Interviewer: The target is a cupin domain-containing protein from the Bacteroidota/Chlorobiota group.

Target sequence: MNFRSISLFILILTLYACQQPSDEIIREYPTSLLNSTSFLDSVSTAIDGNKLSAPFDENTVINGWTIFIAPGDTQAFHDHNTNMFYFVFEGSLVEETIDGEKRIFNVGDGAISATNECHMNYSIDSDTAKVLLVMIGIDNINPTKPCQ

Starting minibinder: MRLSVEIEPIDDNYFRLTIRLYPDDDDDDDDFYEMTFDVRKLDDDDAPDGEDNWEFTLTEERLVR

Predicted starting complex, target first:
């Protein structure tokens, strides 16, 4: 009677996929931490008070990126083709409409961008404003457009 | 439509982002589409000065109709 245990073939796959990226946390980053659990809760309007018009169907695309606005720099006047939400995780952001309304966002603040409101952005402190942007739209549509 | 967004900071280089889209303006409606992302800061040698690259990884999707 020979008991050679065979087969450890099966231990395989799913565990291997989960392991990786969590160890990339060693980077030095400013102490401004995201500590909010929810900053938008069942919101139906953009920052200008108009209803959200982002798509909601099988063609809906969610894309995200970050931008940095150094002291003295600006994002020139622009508008948006789709709703985007934005969230400040470092510094302070000013959004100024063409009519001169100013909206100030500190770490942990954010909103949903309007789709027909010409505005510009800049920082107000000596720190770079660092902002998460998320588009809710359709593939191949630039979320940003020139002011009319 | 209505939008809910939750951000859960894990550490300086990692947060979890949950986005829920409700098709109707009516608060009674339970229909939604929800995505959850792990968002991790990348160590990118080619990043412009003063910028960081972040990677969004979709980890969960739910469609409730």
């Amino acid at each position: 009677m020979n008991f050679r245990s065979i087969s450890l073939f099966i231990l395989i796959l799913t565990l291997y996929a989960c392991q990786q990226p969590s160890d990339e946390i060693i980077r030095e980053y400013p102490t401004s931490l995201l500590n909010s659990t929810s900053f938008l809760d069942s919101v139906s309007t953009a920052i200008d008070g108009n209803k959200l018009s982002a798509p909601f169907d099988e063609n809906t695309v969610i894309n995200g990126w970050t931008i940095f606005i150094a002291p003295g720099d600006t994002q020139a006047f622009h508008d948006h083709n789709t709703n985007m939400f934005y969230f400040v995780f470092e510094g302070s952001l000013v959004e100024e409409t063409i009519d001169g309304e100013k909206r100030i966002f500190n770490v942990g603040d954010g909103a949903i961008s309007a789709t027909n409101e010409c505005h510009m952005n800049y920082s107000i402190d000596s720190d770079t404003a660092k902002v998460l942007l998320v588009m809710i739209g359709i593939d191949n549509i630039n979320p940003t457009k020139p002011c009319q | 439509m209505r939008l809910s967004v939750e951000i859960e900071p894990i550490d300086d280089n990692y947060f979890r982002l949950t986005i829920r889209l409700y098709p109707d303006d009516d608060d009674d409606d339970d229909d939604f589409y929800e995505m959850t992302f792990d968002v991790r800061k990348l160590d990118d040698d080619d990043a412009p000065d003063g910028e960081d690259n972040w990677e969004f990884t979709l980890t969960e999707e739910r469609l409730v109709r």

All structures and outcomes here are computed, and none is backed by experiment.

Round one makes the binder mutations P9→L, I19→D and E51→M. What happens?

Designer: P9 rests on target L34 and N35, I19 on target F85, and E51 on target F68. The variant ranks lower than the starting design, our baseline, and has no reliable pose. Placing a charge beside an aromatic ring may be costly, though the mutations can't be judged separately.

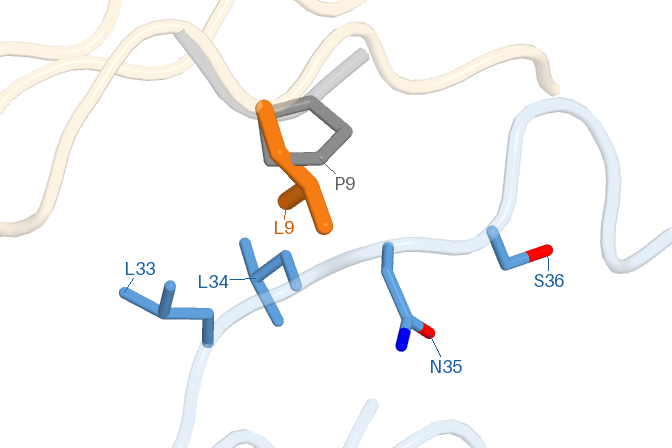
P9→L overlaid on the earlier pose near target L33 to S36, with the old side chain gray, the new one orange and target residues blue. Throughout, dashed lines are the polar contacts of just the one model drawn; only those that persist from model to model count as bonds in the text.

Interviewer: What about D11→N alone?

Designer: D11, in the binder's first strand, has no lasting target contact. The rank is essentially unchanged, so the baseline stays. The pose shifts, but asparagine finds no steady partner either, suggesting this charge matters little.

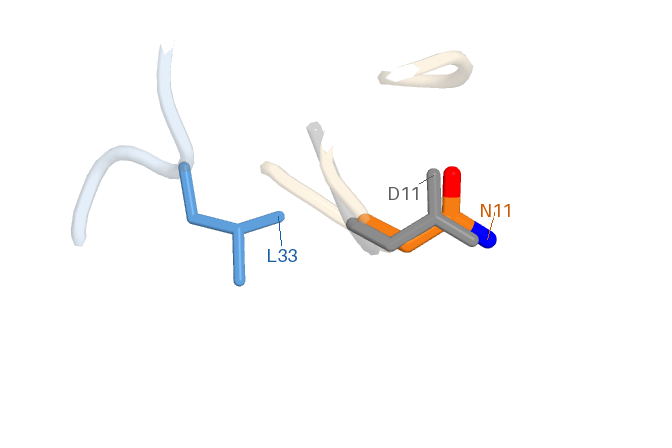
D11→N near target L33, with the old binder overlaid on the new pose.

Interviewer: Round three combines R2→W, N13→F and L42→V.

Designer: Binder R2 hydrogen-bonds to target S42 and lies against V43 and S44, while the other two sit in loops without stable contacts. This is a poorer predicted binder, with an uncertain pose. Tryptophan may fit that largely polar patch badly.

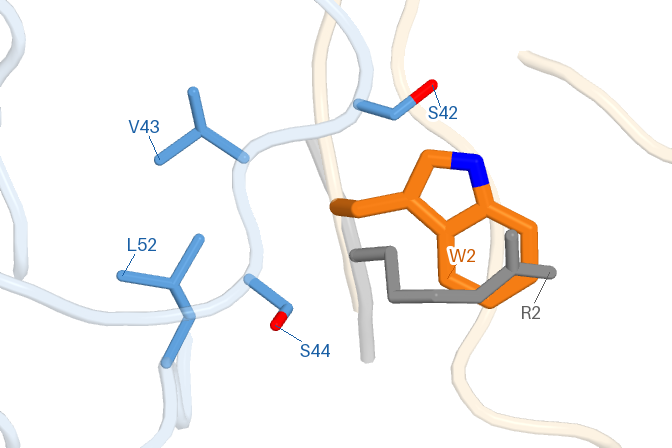
R2→W beside target S42, V43, S44 and L52.

Interviewer: And R2→G, I7→K and L21→I?

Designer: Besides R2, this changes I7, which pairs backbones with target T37 and packs against F39 and F87, and L21, which meets target F56 and I136. It ranks far lower, and no dependable pose emerges. Lysine would bring charge to an aromatic patch, and glycine could loosen the strand.

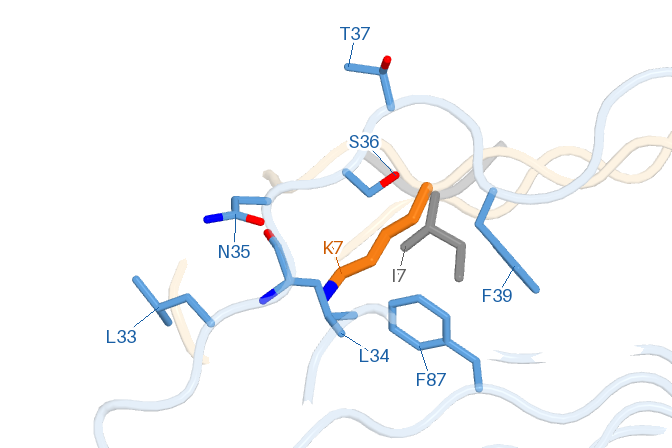
I7→K overlaid on the earlier pose near target T37, F39 and F87.

Interviewer: Next come I7→D, E8→Q and D12→G.

Designer: I7 lies on those target phenylalanines, while E8 grazes target S36 and D12 grazes target Y29. The set is expected to reduce affinity. In a shifted pose, D7 keeps the backbone bond and target F39 but loses F87, Q8 leans on target S36, and G12 has no steady contact. Aspartate is probably a poor cover for aromatic rings.

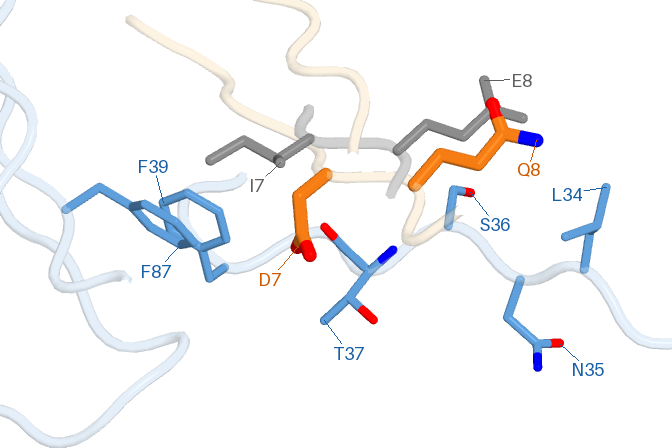
I7→D and E8→Q near target S36, T37, F39 and F87.

Interviewer: How do L17→M, I19→R and F32→Y fare?

Designer: L17 and I19, in the binder's second strand, both touch target F85, and F32 only brushes target F56. The design ranks lower and cannot be placed confidently. Both charges tried at position 19 accompany a decline, hinting that it needs a nonpolar residue.

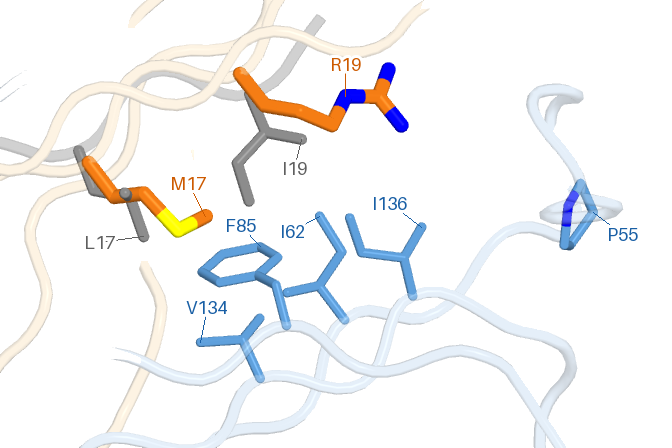
L17→M and I19→R near target I62, F85, V134 and I136.

Interviewer: Round seven tries R2→W with Y33→V and F37→W.

Designer: R2 bonds to target S42. In the binder's third strand, Y33 meets target F56 and F37 meets target I62. The result is a poorer predicted binder, again without a trustworthy pose. The recurring tryptophan at position 2 is suspect, but resizing the aromatics could also disturb packing.

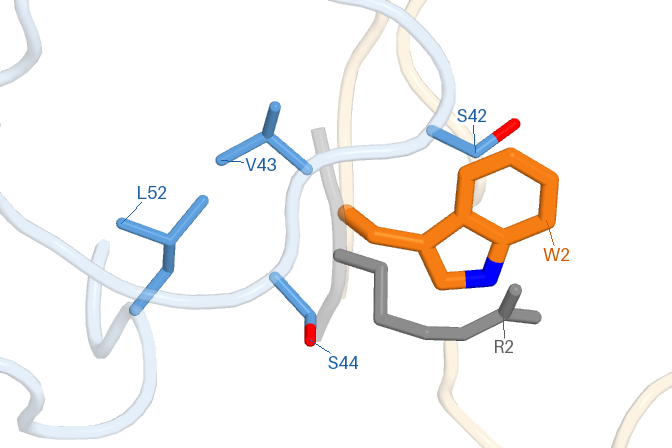
R2→W near target S42 to S44 and L52.

Interviewer: What does V5→A do by itself?

Designer: V5, midway along the first strand, pairs backbones with target F39 and L40 and packs against them and F85. The variant ranks far higher and becomes the baseline. Alanine keeps those contacts as the pose shifts. Binder V39 now reaches target L132 and binder F56 reaches target W65, while binder D52 loses its bond to target T66. Perhaps the smaller side chain lets the strands settle together more comfortably.

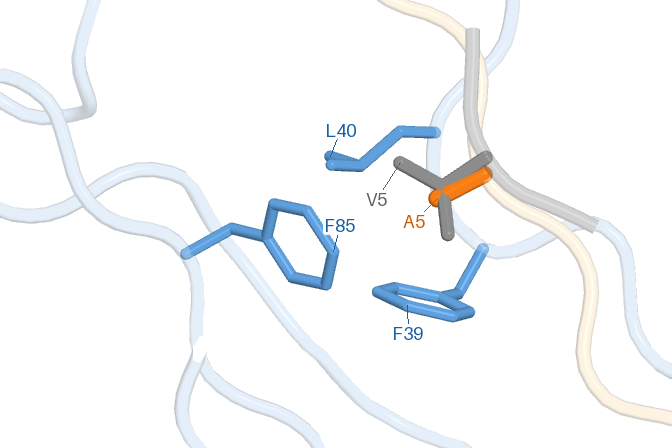
V5→A against target F39, L40 and F85.

Interviewer: On that baseline, what about R2→Q, L3→H and I7→V?

Designer: R2 bonds to target S42, and I7 covers target F39 and F87. L3 pairs with the backbone of target S42 and V43 and nestles among L40, F85, I112 and I136. The changes are expected to reduce affinity. The pose moves and the backbone pairing survives, but Q2 lacks the hydrogen bond, and H3 trades target L40 and I136 for L52. V7 retains both rings. The lost bond or histidine's polarity could be responsible.

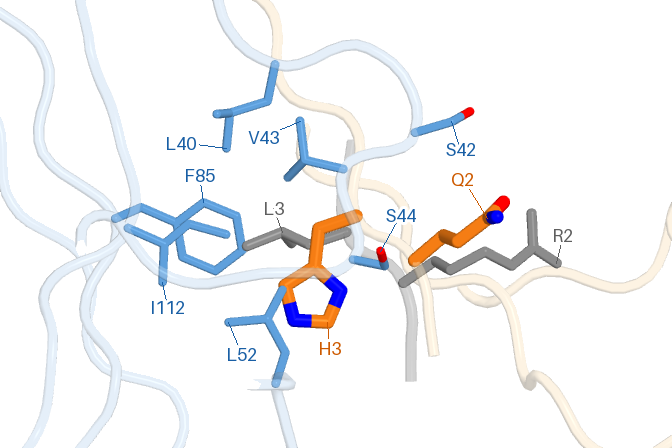
L3→H and R2→Q near target S42, V43, L52, F85 and I112.

Interviewer: Round ten brings F15→M, L21→I and G50→N.

Designer: In the second strand, F15 touches target F89 and L21 touches target F56, while loop residue G50 has no regular partner. This is a better predicted binder, and all three carry forward. M15 and I21 keep the same partners, and N50 skims target F68. Binder D49 gains a salt bridge to target K130 and binder I19 reaches target V134, which may help. Evidently L21→I, also present in round four, can be tolerated.

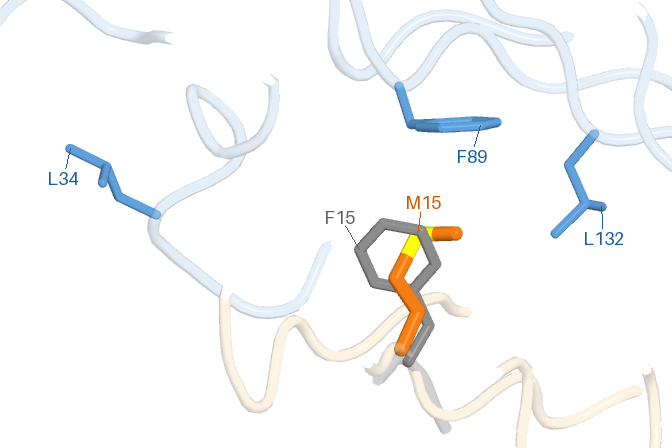
F15→M near target L34, F89 and L132.

Interviewer: Then M1→E, S4→D and E6→K?

Designer: M1 rests on target L52 and A54, S4 hydrogen-bonds to the target S42 backbone, and E6 lies against target T37 and S38. The variant ranks far lower. D4 keeps its bond but sits near target D41, so repulsion is plausible. E1 puts a charge against target L52 and F56, another possible cost, while K6 touches target S36 and S38.

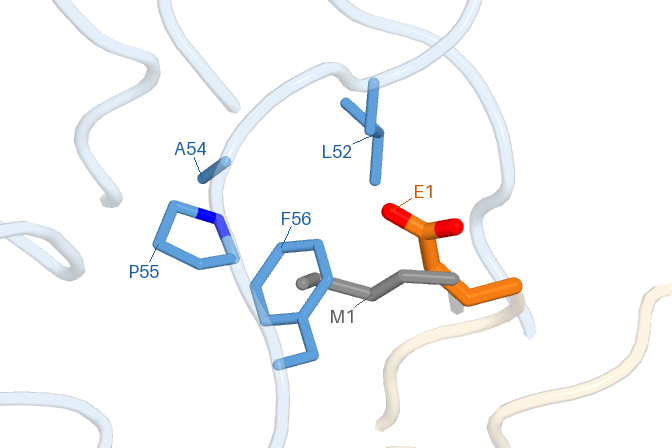
M1→E near target L52, A54, P55 and F56.

Interviewer: What follows from P9→V, I10→Y and E51→R?

Designer: P9 contacts target L33 to N35, and I10 has no steady partner. Loop residue E51 bonds to target T66 and the F68 backbone. Together they are expected to enhance affinity, giving a new baseline. In the shifted pose, V9 reaches target F89 and forms a backbone bond with L34, Y10 grazes target L33, and R51 lies on target W65 and P143. Valine offers the backbone NH that proline lacks, and arginine can stack on tryptophan, but neither effect is isolated.

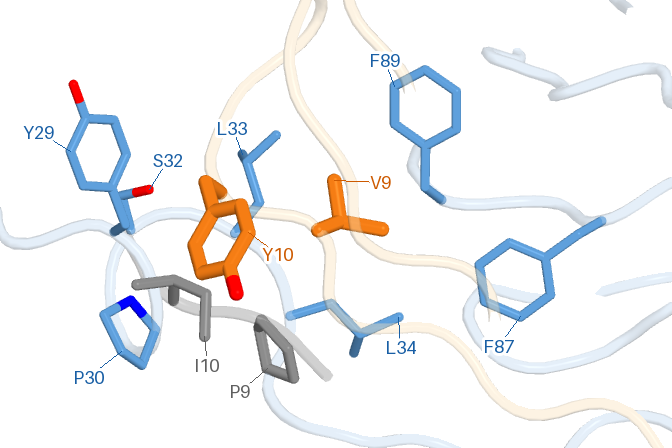
P9→V and I10→Y near target L33, L34, F87 and F89.

Interviewer: Round thirteen has L3→F, E6→R and D49→E.

Designer: L3 now packs against target L52 and F85, E6 touches target S38, and D49 pairs backbones with target T66. The rank holds about level, and the baseline stands. Each replacement keeps those contacts. Position 3 seems to accept a larger hydrophobe, and a positive charge at position 6 looks tolerable, making it a less likely cause of round eleven's drop.

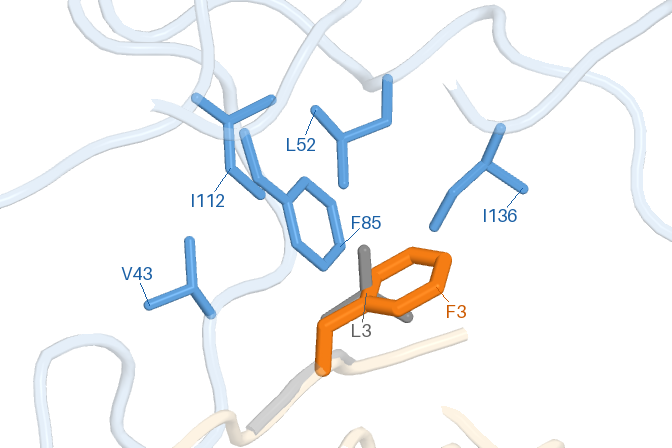
L3→F near target V43, L52, F85, I112 and I136.

Interviewer: And M1→P alone?

Designer: M1, at the binder's tip, lies on target L52 and F56. Predicted affinity is about the same, so methionine stays. Proline retains only target F56, and binder V9 loses its backbone bond to target L34. Neither lost contact appears essential.

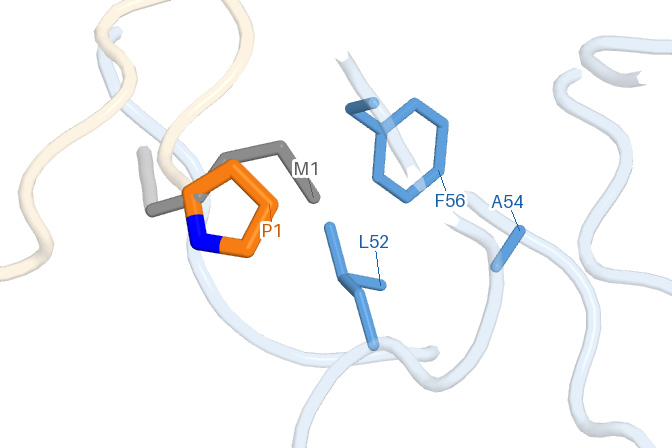
M1→P beside target L52, A54 and F56.

Interviewer: How about R2→V, D12→L and V39→K?

Designer: R2 bonds to target S42, and V39 just reaches target L132. Loop residue D12 now touches target F68 and forms a salt bridge with K130, despite the nearby negative E90. This is a far poorer predicted binder. The pose shifts, V2 lacks the hydrogen bond, L12 has no stable contact, and K39 skims target F89. Losing both polar links probably contributes.

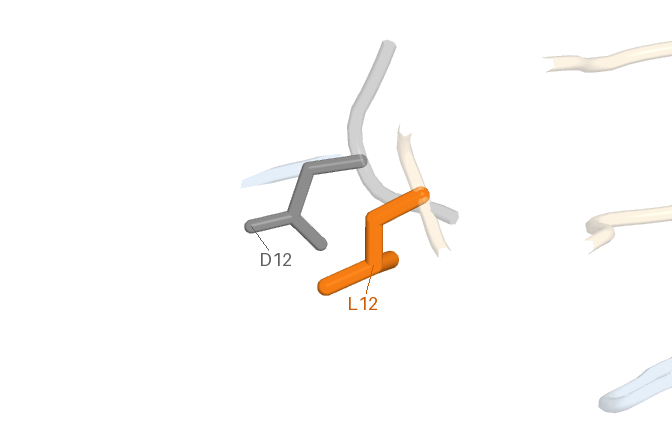
D12→L, with the old binder overlaid on the new pose and no target residue close enough to draw.

Interviewer: Round sixteen tests M1→A, D12→E and F56→M.

Designer: M1 touches target L52 and F56, and D12 bridges to target K130. Binder F56, in the fourth strand, covers target I62 to G64 and V134. It ranks about the same and isn't adopted. E12 preserves the salt bridge, A1 keeps target F56, and M56 gives up target V134. Retaining the charge at 12 and nonpolar character elsewhere may be enough.

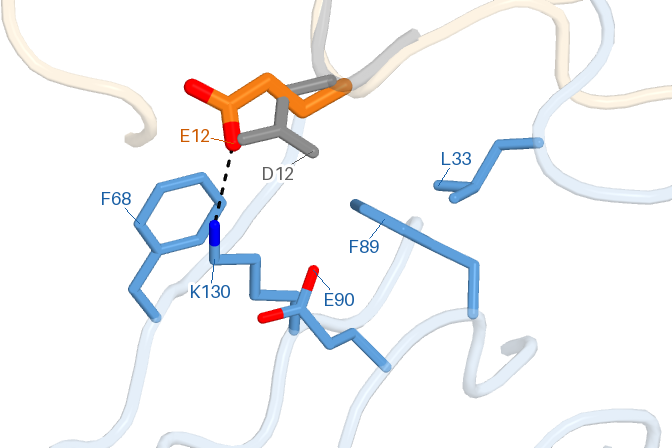
D12→E near target F68, F89, E90 and K130.

Interviewer: What of R2→L, I7→F and E8→Y?

Designer: R2 bonds to target S42, I7 sits on target F39 and F87, and E8 touches target N35. These are expected to reduce affinity sharply. L2 lacks the hydrogen bond, F7 extends to target L132, and Y8 spreads over target L34 to S36. Binder V9 loses its backbone bond, and binder D25 its salt bridge to target K51. The larger rings may crowd the strand out of position despite touching more.

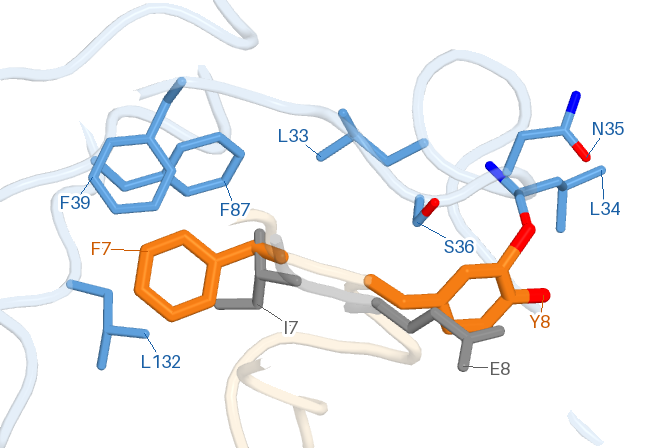
I7→F and E8→Y near target L34 to S36, F39, F87 and L132.

Interviewer: Which design comes out best overall?

Designer: The one from round twelve, carrying V5→A, P9→V, I10→Y, F15→M, L21→I, G50→N and E51→R. It ranks far higher than the start, with a confidently predicted interface.

Its sequence is: MRLSAEIEVYDDNYMRLTIRIYPDDDDDDDDFYEMTFDVRKLDDDDAPDNRDNWEFTLTEERLVR

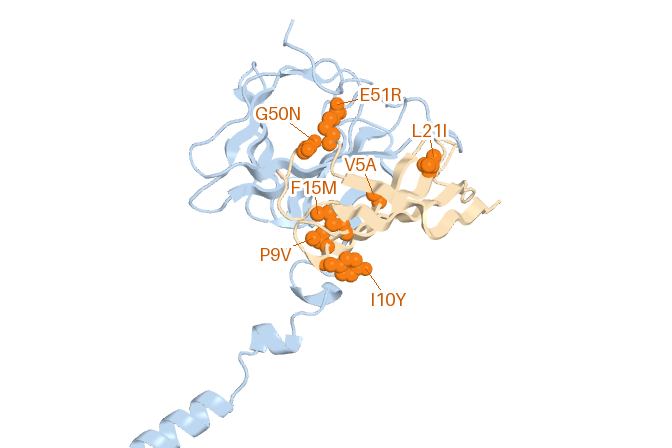
The final complex, with the target pale blue, the binder pale orange and side chains changed from the start as orange spheres.

Interviewer: So what does this target want from a binder?

Designer: The predictions favor a first strand that pairs backbones with the target between L34 and V43, with hydrophobic side chains facing its aromatic surface. The clearest preference is for small alanine over valine at binder position 5, the only gain traced to a single mutation.

The other preferences are more tentative. They favor leucine or phenylalanine at binder position 3, isoleucine at 7 and valine at 9. Nonpolar residues at 15, 17, 19 and 21 cover target F89, F39, F85 and F56, respectively. On another flank, binder P48 and D49 pair with target T66, while binder R51, W54 and F56 cover the target from I62 to T66. Among polar contacts, the predictions favor arginine at binder position 2 for target S42 and an acid at 12 for target K130.

They disfavor charges at binder positions 7 and 19, an acid at 4 beside target D41, and bulky rings at 7 and 8 together. Every variant replacing binder R2 also ranks lower, though always with other mutations alongside.